Student: The target is a transposase IS200-like domain-containing protein from Bacteroidota, possibly just one domain of it: MGQSLSQMYIHLVFGTKGRNNYLTPAIEKRVHAYLAGTLQQYESPALIINSVPDHVHILFRLSKNYALAKIVEEVKKESSKWIKTIEGGTKLFKWQIGYGAFSVSSSKVEVVKRYIENQKEHHGYQTFQEEIEQFATEYVIIEYDPKYFWD

The starting design is a 69-residue minibinder: MLTIEEIMEKLNAVRIEKLSNGDYILYLSDDDDDDDSEYKEAYVFLSSDDDYLVVLYGESGVVGPVYKF

Here is the predicted structure of the unmutated complex.
């Protein structure tokens, strides 16, 4: 077989159901590790993962072999089940149903990485909802409906 | 498939903690801080295919290499 060149970066964002503060410092590192390992199973390695208590940001390279929706569905399902098994995790844990996923050009990868690195500082001044509204503007999102996106 | 002991050896881990859910934390060597300290720990869990997934990580937000054994 010949080689197909596919190098697509995705900035993936999703929150906890109801924007509850379930992603505490006590579990945060393990959650990031589990998400990274699960993404690797779908040939979609993460470049960076960071979170604040009510949502997570992931920059990853999308596999050419799996649909984005499949990857996100499995990652959310498996991590939600796993979080319920760990010390410090809540049995009430759920992710929101939806997610935001935005393509990132290779020239913007480092900018987005730094943005994700600084999430805790960033959300000292901005809520998750305000952040998504800003993304809708900056990414020129065609079909954002806050009635359906939030739960 | 490697055993958890073989994985410890490959990573030069100095301590292991088995968690109540069956996962592990491997603590990597920190007695020599000559700048390979970006990853201090590894989280280990089994995939659905019964391979170990090993994720190195450091400070909050930094996720390192993922290995499969």
């Amino acid at each position: 077989m010949g080689q197909s060149l596919s190098q697509m970066y995705i900035h993936l964002v999703f929150g906890t159901k109801g924007r509850n503060n379930y992603l505490t410092p006590a579990i945060e590192k393990r959650v990031h590790a589990y998400l990274a390992g699960t993404l690797q199973q779908y040939e979609s390695p993460a470049l960076i993962i960071n979170s604040v208590p009510d949502h997570v940001h992931i920059l990853f390279r999308l596999s050419k072999n799996y649909a984005l929706a499949k990857i996100v569905e499995e990652v959310k399902k498996e991590s939600s089940k796993w979080i319920k098994t760990i010390e410090g995790g809540t049995k009430l844990f759920k992710w929101q149903i939806g997610y935001g996923a935005f393509s990132v050009s290779s020239s913007k990868v480092e900018v987005v990485k730094r943005y994700i690195e600084n999430q805790k500082e960033h959300h000292g001044y901005q809520t998750f909802q305000e952040e998504i509204e800003q993304f809708a503007t900056e990414y020129v999102i065609i079909e954002y409906d806050p009635k359906y996106f939030w739960d | 498939m490697l055993t958890i002991e073989e994985i410890m050896e490959k990573l030069n881990a100095v301590r292991i903690e088995k968690l109540s859910n069956g996962d592990y934390i491997l603590y990597l060597s920190d007695d020599d801080d000559d700048d390979d300290s970006e990853y201090k720990e590894a989280y280990v869990f089994l995939s659905s295919d019964d391979d170990y997934l090993v994720v190195l990580y450091g400070e909050s937000g930094v996720v390192g290499p993922v290995y499969k054994f």

Where does it sit?

Tutor: The binder's strands lie against the target's helical stretch from K29 to Q41, with W82 and T85 on one side and the strand from L47 to N50 on the other. Every structure and outcome here is inferred by computation, not measured. Each mutation is made in the binder, on the best design so far, which we call the baseline.

Student: Is the N21→Y mutant a tighter or a looser binder than the baseline?

Tutor: Neither; predicted affinity is about the same. The loop residue N21 hydrogen-bonds to the target's T85 and rests against it, whereas tyrosine finds no steady partner. The pose shifts and the binder's L19 reaches the target's R30, which may compensate. We keep N21.

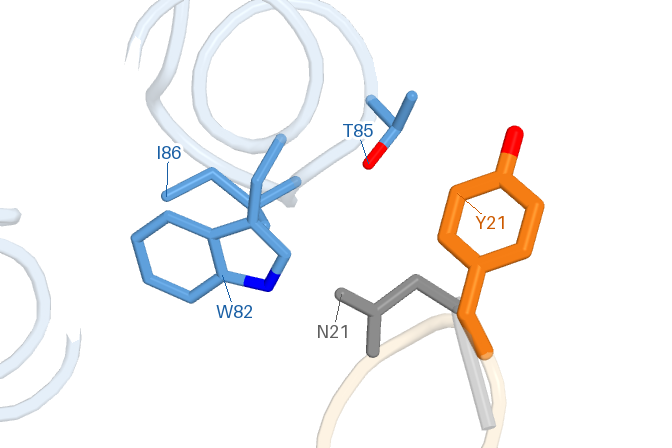
N21→Y near the target's W82, T85 and I86, with the old side chain gray, the new one orange and target residues blue. These views use one predicted model apiece and draw its polar contacts as dashes; a bond that most other predictions lack is treated as absent in the text.

Student: How does S60→H fare?

Tutor: About equally, by prediction, so serine stays. In its loop, S60 hydrogen-bonds to the target's E28 and K120, while histidine holds no lasting contact. Those exposed bonds may be worth little, since water can replace them.

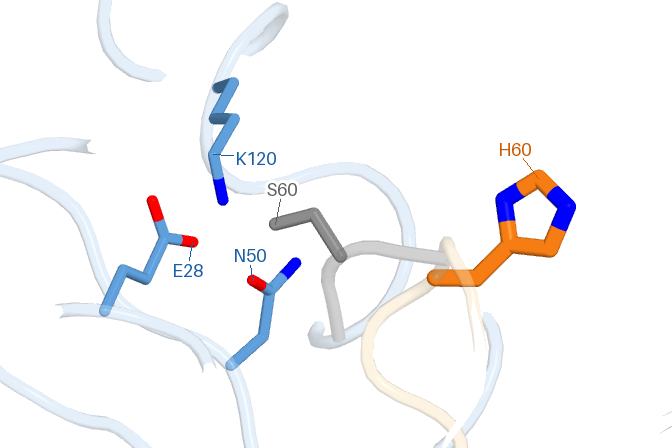
S60→H near the target's E28, N50 and K120.

Student: Any binding penalty from F45→A?

Tutor: Yes, a large predicted penalty. F45, on the third strand, lies against the target's Y34 and G37. With alanine, the binder has no reliable placement. Glycine leaves room on a helix surface, and a methyl group is probably too small to cover it.

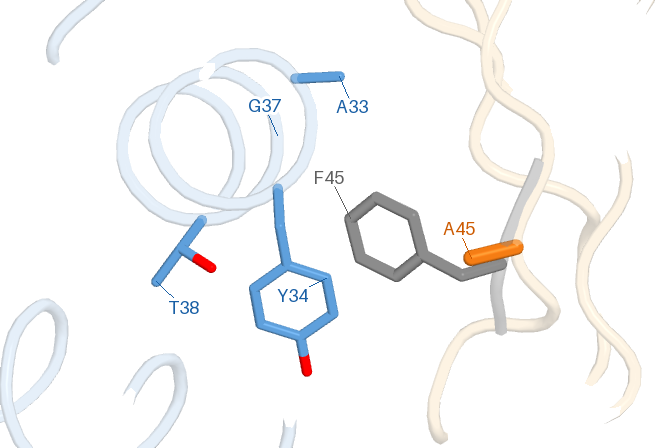
F45→A with the target's A33, Y34, G37 and T38.

Student: How does F45→Q compare with the baseline in affinity?

Tutor: It is predicted to fall far short, again without a trustworthy pose. Glutamine is longer than alanine, but its polar amide seems a poor substitute for a flat, nonpolar ring.

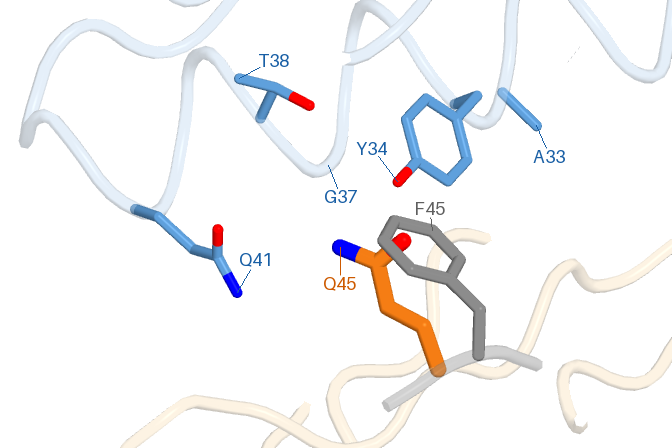
F45→Q with the target's Y34, G37 and neighbors.

Student: Is F45→R tighter or looser?

Tutor: Looser in the prediction, though less drastically. Arginine still leans on the target's Y34 and hydrogen-bonds to its backbone and to T38, but the packing against G37 is gone. The polar bonds apparently cannot make up for the ring, so F45 stays.

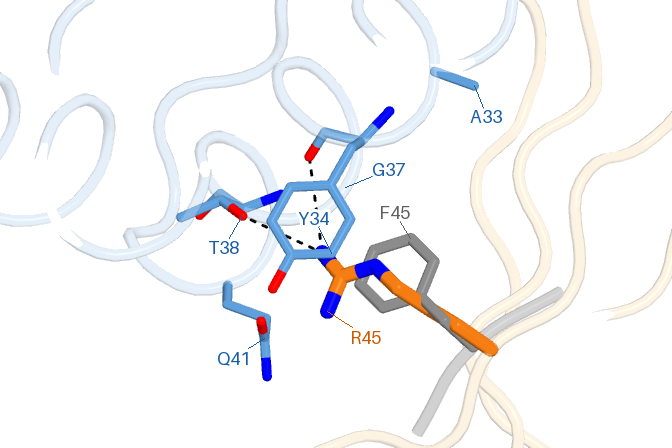
F45→R with the target's Y34, G37, T38 and Q41.

Student: How does Y43→S fare?

Tutor: It is expected to fare about equally. Y43, also on the third strand, covers the target's R30, A33 and W82 and hydrogen-bonds to W82. Serine only grazes R30 and A33, but the pose shifts and the binder's F45 moves onto A33 and W82, perhaps filling in. The baseline is unchanged.

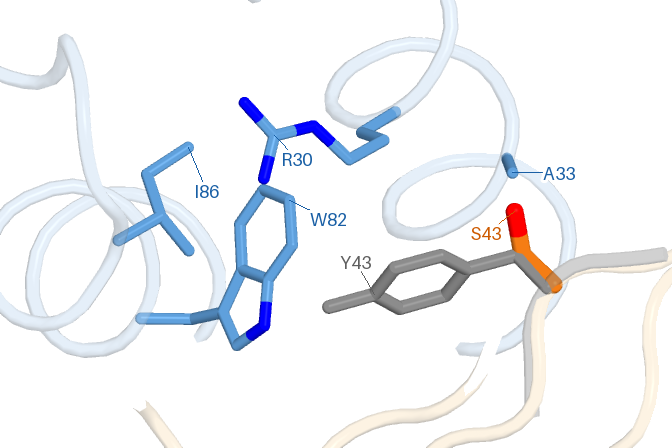
Y43→S with the target's R30, A33 and W82.

Student: Any penalty from S47→R?

Tutor: None; it's a predicted bonus. The loop serine hardly reaches the target's Q41, while the longer arginine hydrogen-bonds to it. The pose also shifts: the binder's F45 trades G37 for the target's A33 and W82, and its Y57 gains a hydrogen bond to the target's H32. The benefit may come from both the new bond and the repositioning. R47 joins the baseline.

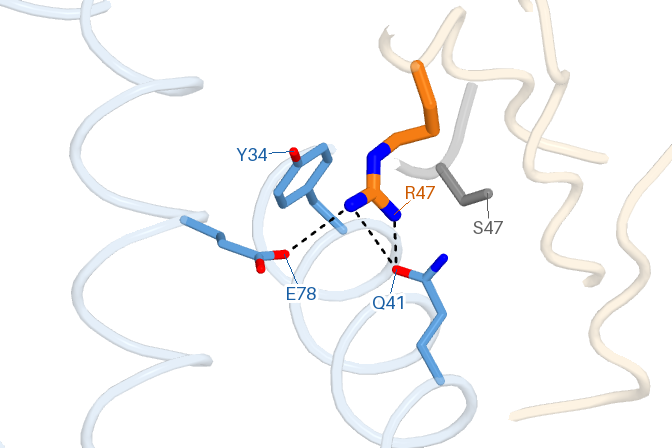
S47→R with the target's Y34, Q41 and E78.

Student: How does F45→W compare with that baseline?

Tutor: Its computed affinity falls far short. Phenylalanine now nestles among the target's A33, Y34 and W82, whereas tryptophan sits on Y34 and G37. The binder's Y57 also loses its hold on the target's H32 and I49. The larger ring likely disturbs the fit, so being aromatic is not enough.

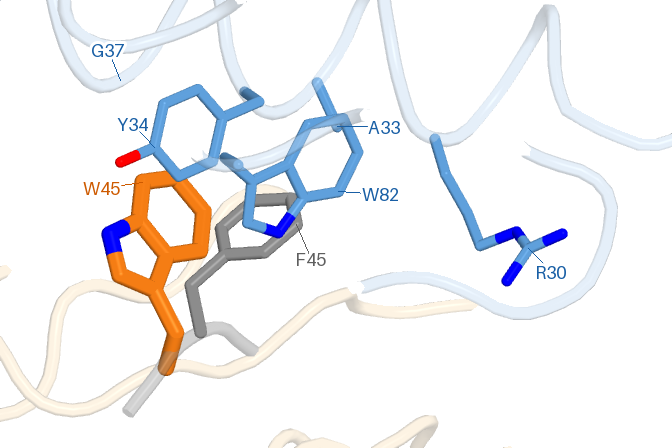
F45→W with the target's A33, Y34, G37 and W82.

Student: Is L53→Q tighter or looser?

Tutor: Tighter, as modelled. L53, on the fourth strand, rests on the target's G37. Glutamine keeps that contact and adds a hydrogen bond to the G37 backbone, which leucine's side chain cannot make. The binder's R47 also settles against the target's Y34, bonding to its backbone and to T38. This patch seems to suit polar groups, and Q53 is carried forward.

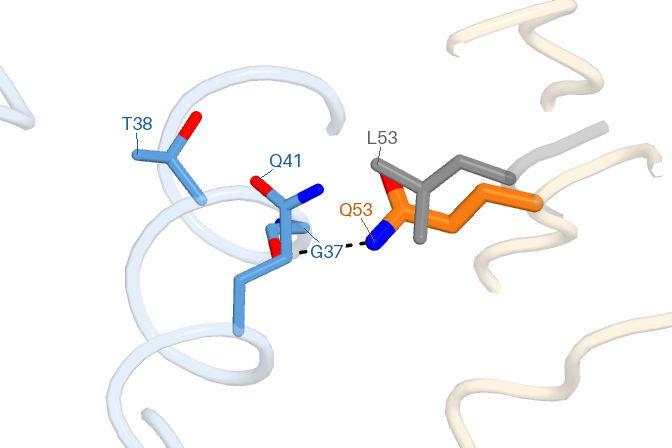
L53→Q with the target's G37, T38 and Q41.

Student: How does V62→E fare?

Tutor: About equally, in the prediction. V62, on the fifth strand, just brushes the target's L47, I48, K113 and E117. Glutamate forms a salt bridge with K113, and the binder's R47 forms another with the target's E78. The cost of pulling charges from water may cancel the gain. We keep valine.

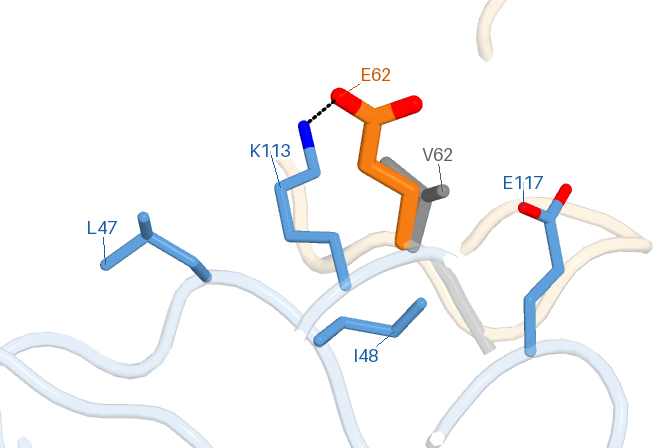
V62→E with the target's L47, I48, K113 and E117.

Student: Any penalty from Y57→M?

Tutor: None; a bonus is predicted. Y57, on the fourth strand, lies against the target's K29 and H32, hydrogen-bonding to H32 and the I49 backbone. Methionine gives these up and sits on A33, while the binder's I25 gains contact with the target's R30. A flexible nonpolar chain may fit the helix more snugly, although the contacts alone don't explain why that outweighs the lost bonds. M57 enters the baseline.

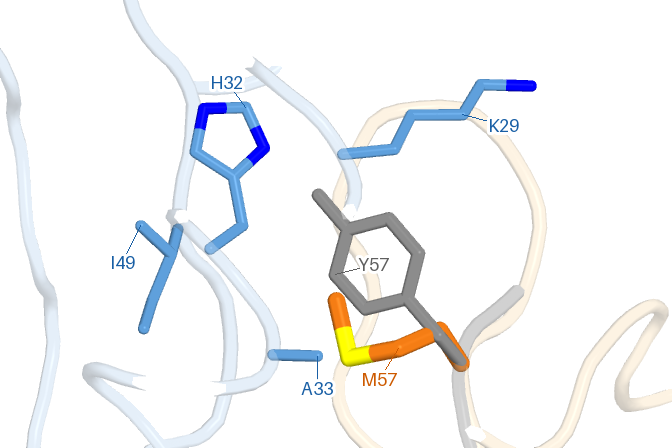
Y57→M with the target's K29, H32, A33 and I49.

Student: How does V62→M compare in affinity?

Tutor: It is expected to match the baseline closely. Methionine presses against the target's I48 and K113, where valine makes only glancing contact with the surface. Extra packing at this edge seems to buy little, so V62 remains.

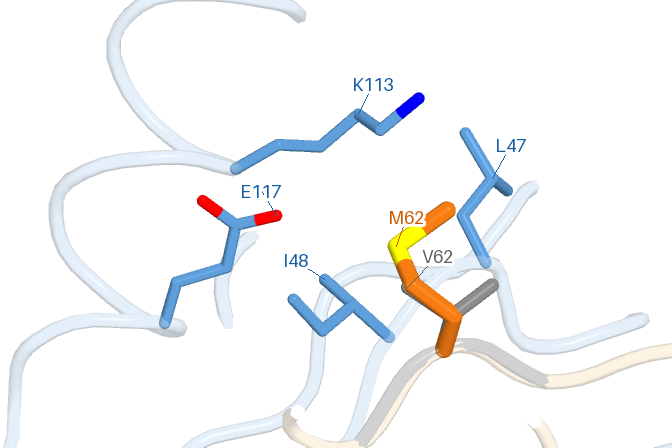
V62→M with the target's I48, K113 and neighbors.

Student: Is Y43→H tighter or looser?

Tutor: Neither; modelled affinity is about level. Tyrosine now spans the target's K29, R30 and A33, and histidine keeps the last two. As with serine, a smaller side chain is tolerated, but we retain Y43.

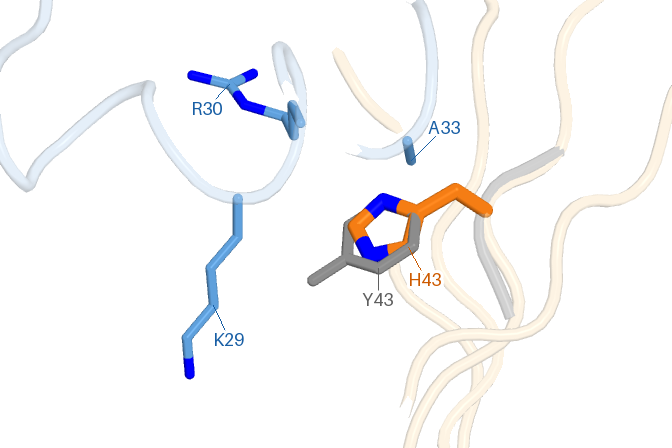
Y43→H with the target's K29, R30 and A33.

Student: How does Y43→R fare?

Tutor: Worse, by prediction, so it is set aside. Arginine also touches the target's R30 and A33, but brings its positive charge close to that of R30, and the binder's I25 loses its contact there. Since serine and histidine are tolerated, repulsion is a likelier cause than the missing tyrosine.

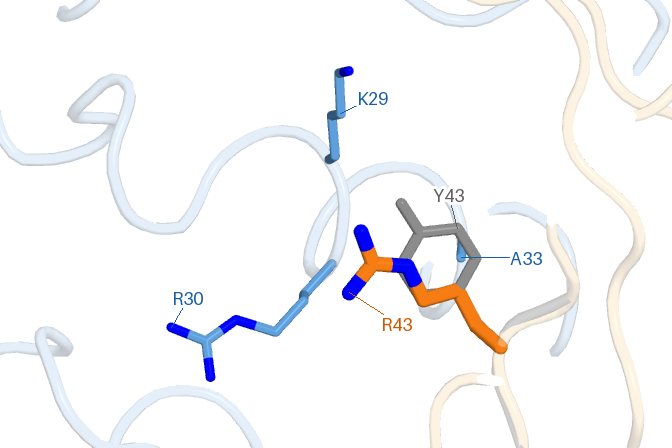
Y43→R with the target's K29, R30 and A33.

Student: Any penalty from F45→D?

Tutor: Yes, a heavy one is predicted. In place of the ring's packing against the target's A33, Y34 and W82, aspartate scarcely reaches Y34. The binder's R47 loses a hydrogen bond to Y34 too. A short, charged side chain is probably ill suited to this largely nonpolar patch, and F45 stays.

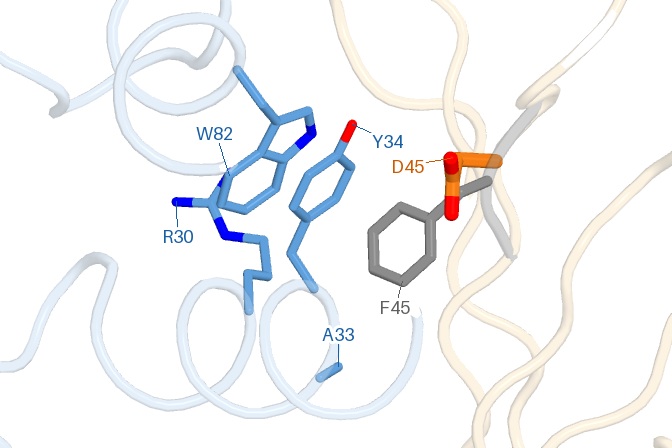
F45→D with the target's A33, Y34 and W82.

Student: How does V62→E compare now that the baseline carries M57?

Tutor: Its predicted affinity again matches the baseline closely. Valine skims the target's L47, I48 and E117; this time glutamate sits near the like-charged E117, with no bridge to K113. Neither arrangement changes the outcome much, suggesting that the position is peripheral. Valine stays.

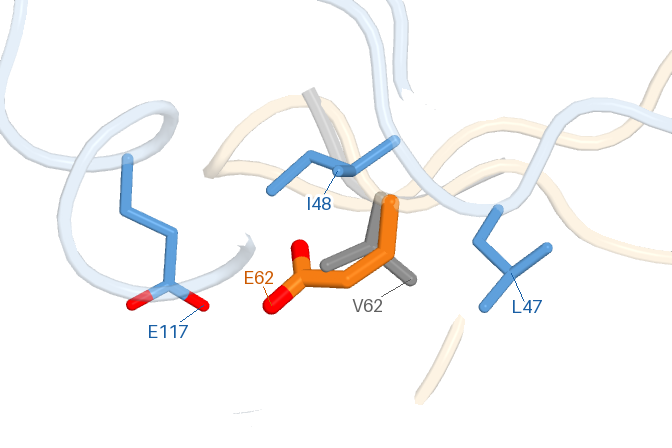
V62→E with the target's L47, I48 and E117.

Student: Which design is best overall?

Tutor: The one combining S47→R, L53→Q and Y57→M. It is predicted to bind far better than the starting design, with a confidently modelled interface: MLTIEEIMEKLNAVRIEKLSNGDYILYLSDDDDDDDSEYKEAYVFLRSDDDYQVVLMGESGVVGPVYKF

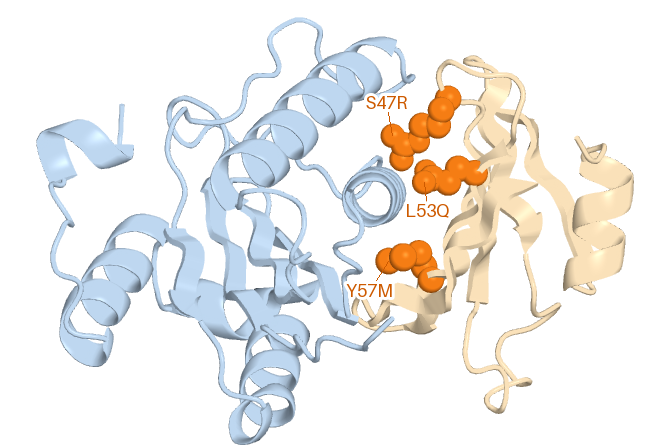
The final complex, with the target pale blue, the binder pale orange and side chains that differ from the start as orange spheres.

Student: So what does this target want from a binder?

Tutor: The predictions favor phenylalanine at binder position 45, against the target's A33, Y34 and W82. Beside it, they favor long hydrogen-bonding side chains: arginine at 47, reaching the target's Y34, T38 and Q41, and glutamine at 53, bonding to the G37 backbone. At 57, they prefer methionine on the target's A33 to tyrosine.

The binder's G61 and V63 also pair through their backbones with the target's I49 and L47, and V63 packs against that strand, though neither position is tested by mutation. Binder positions 21, 60 and 62 accept the substitutions tried without predicted gain, and 43 accepts serine or histidine. The predictions argue against a positive charge at 43, next to the target's R30, and above all against replacing F45 with something small, polar, charged or bulkier.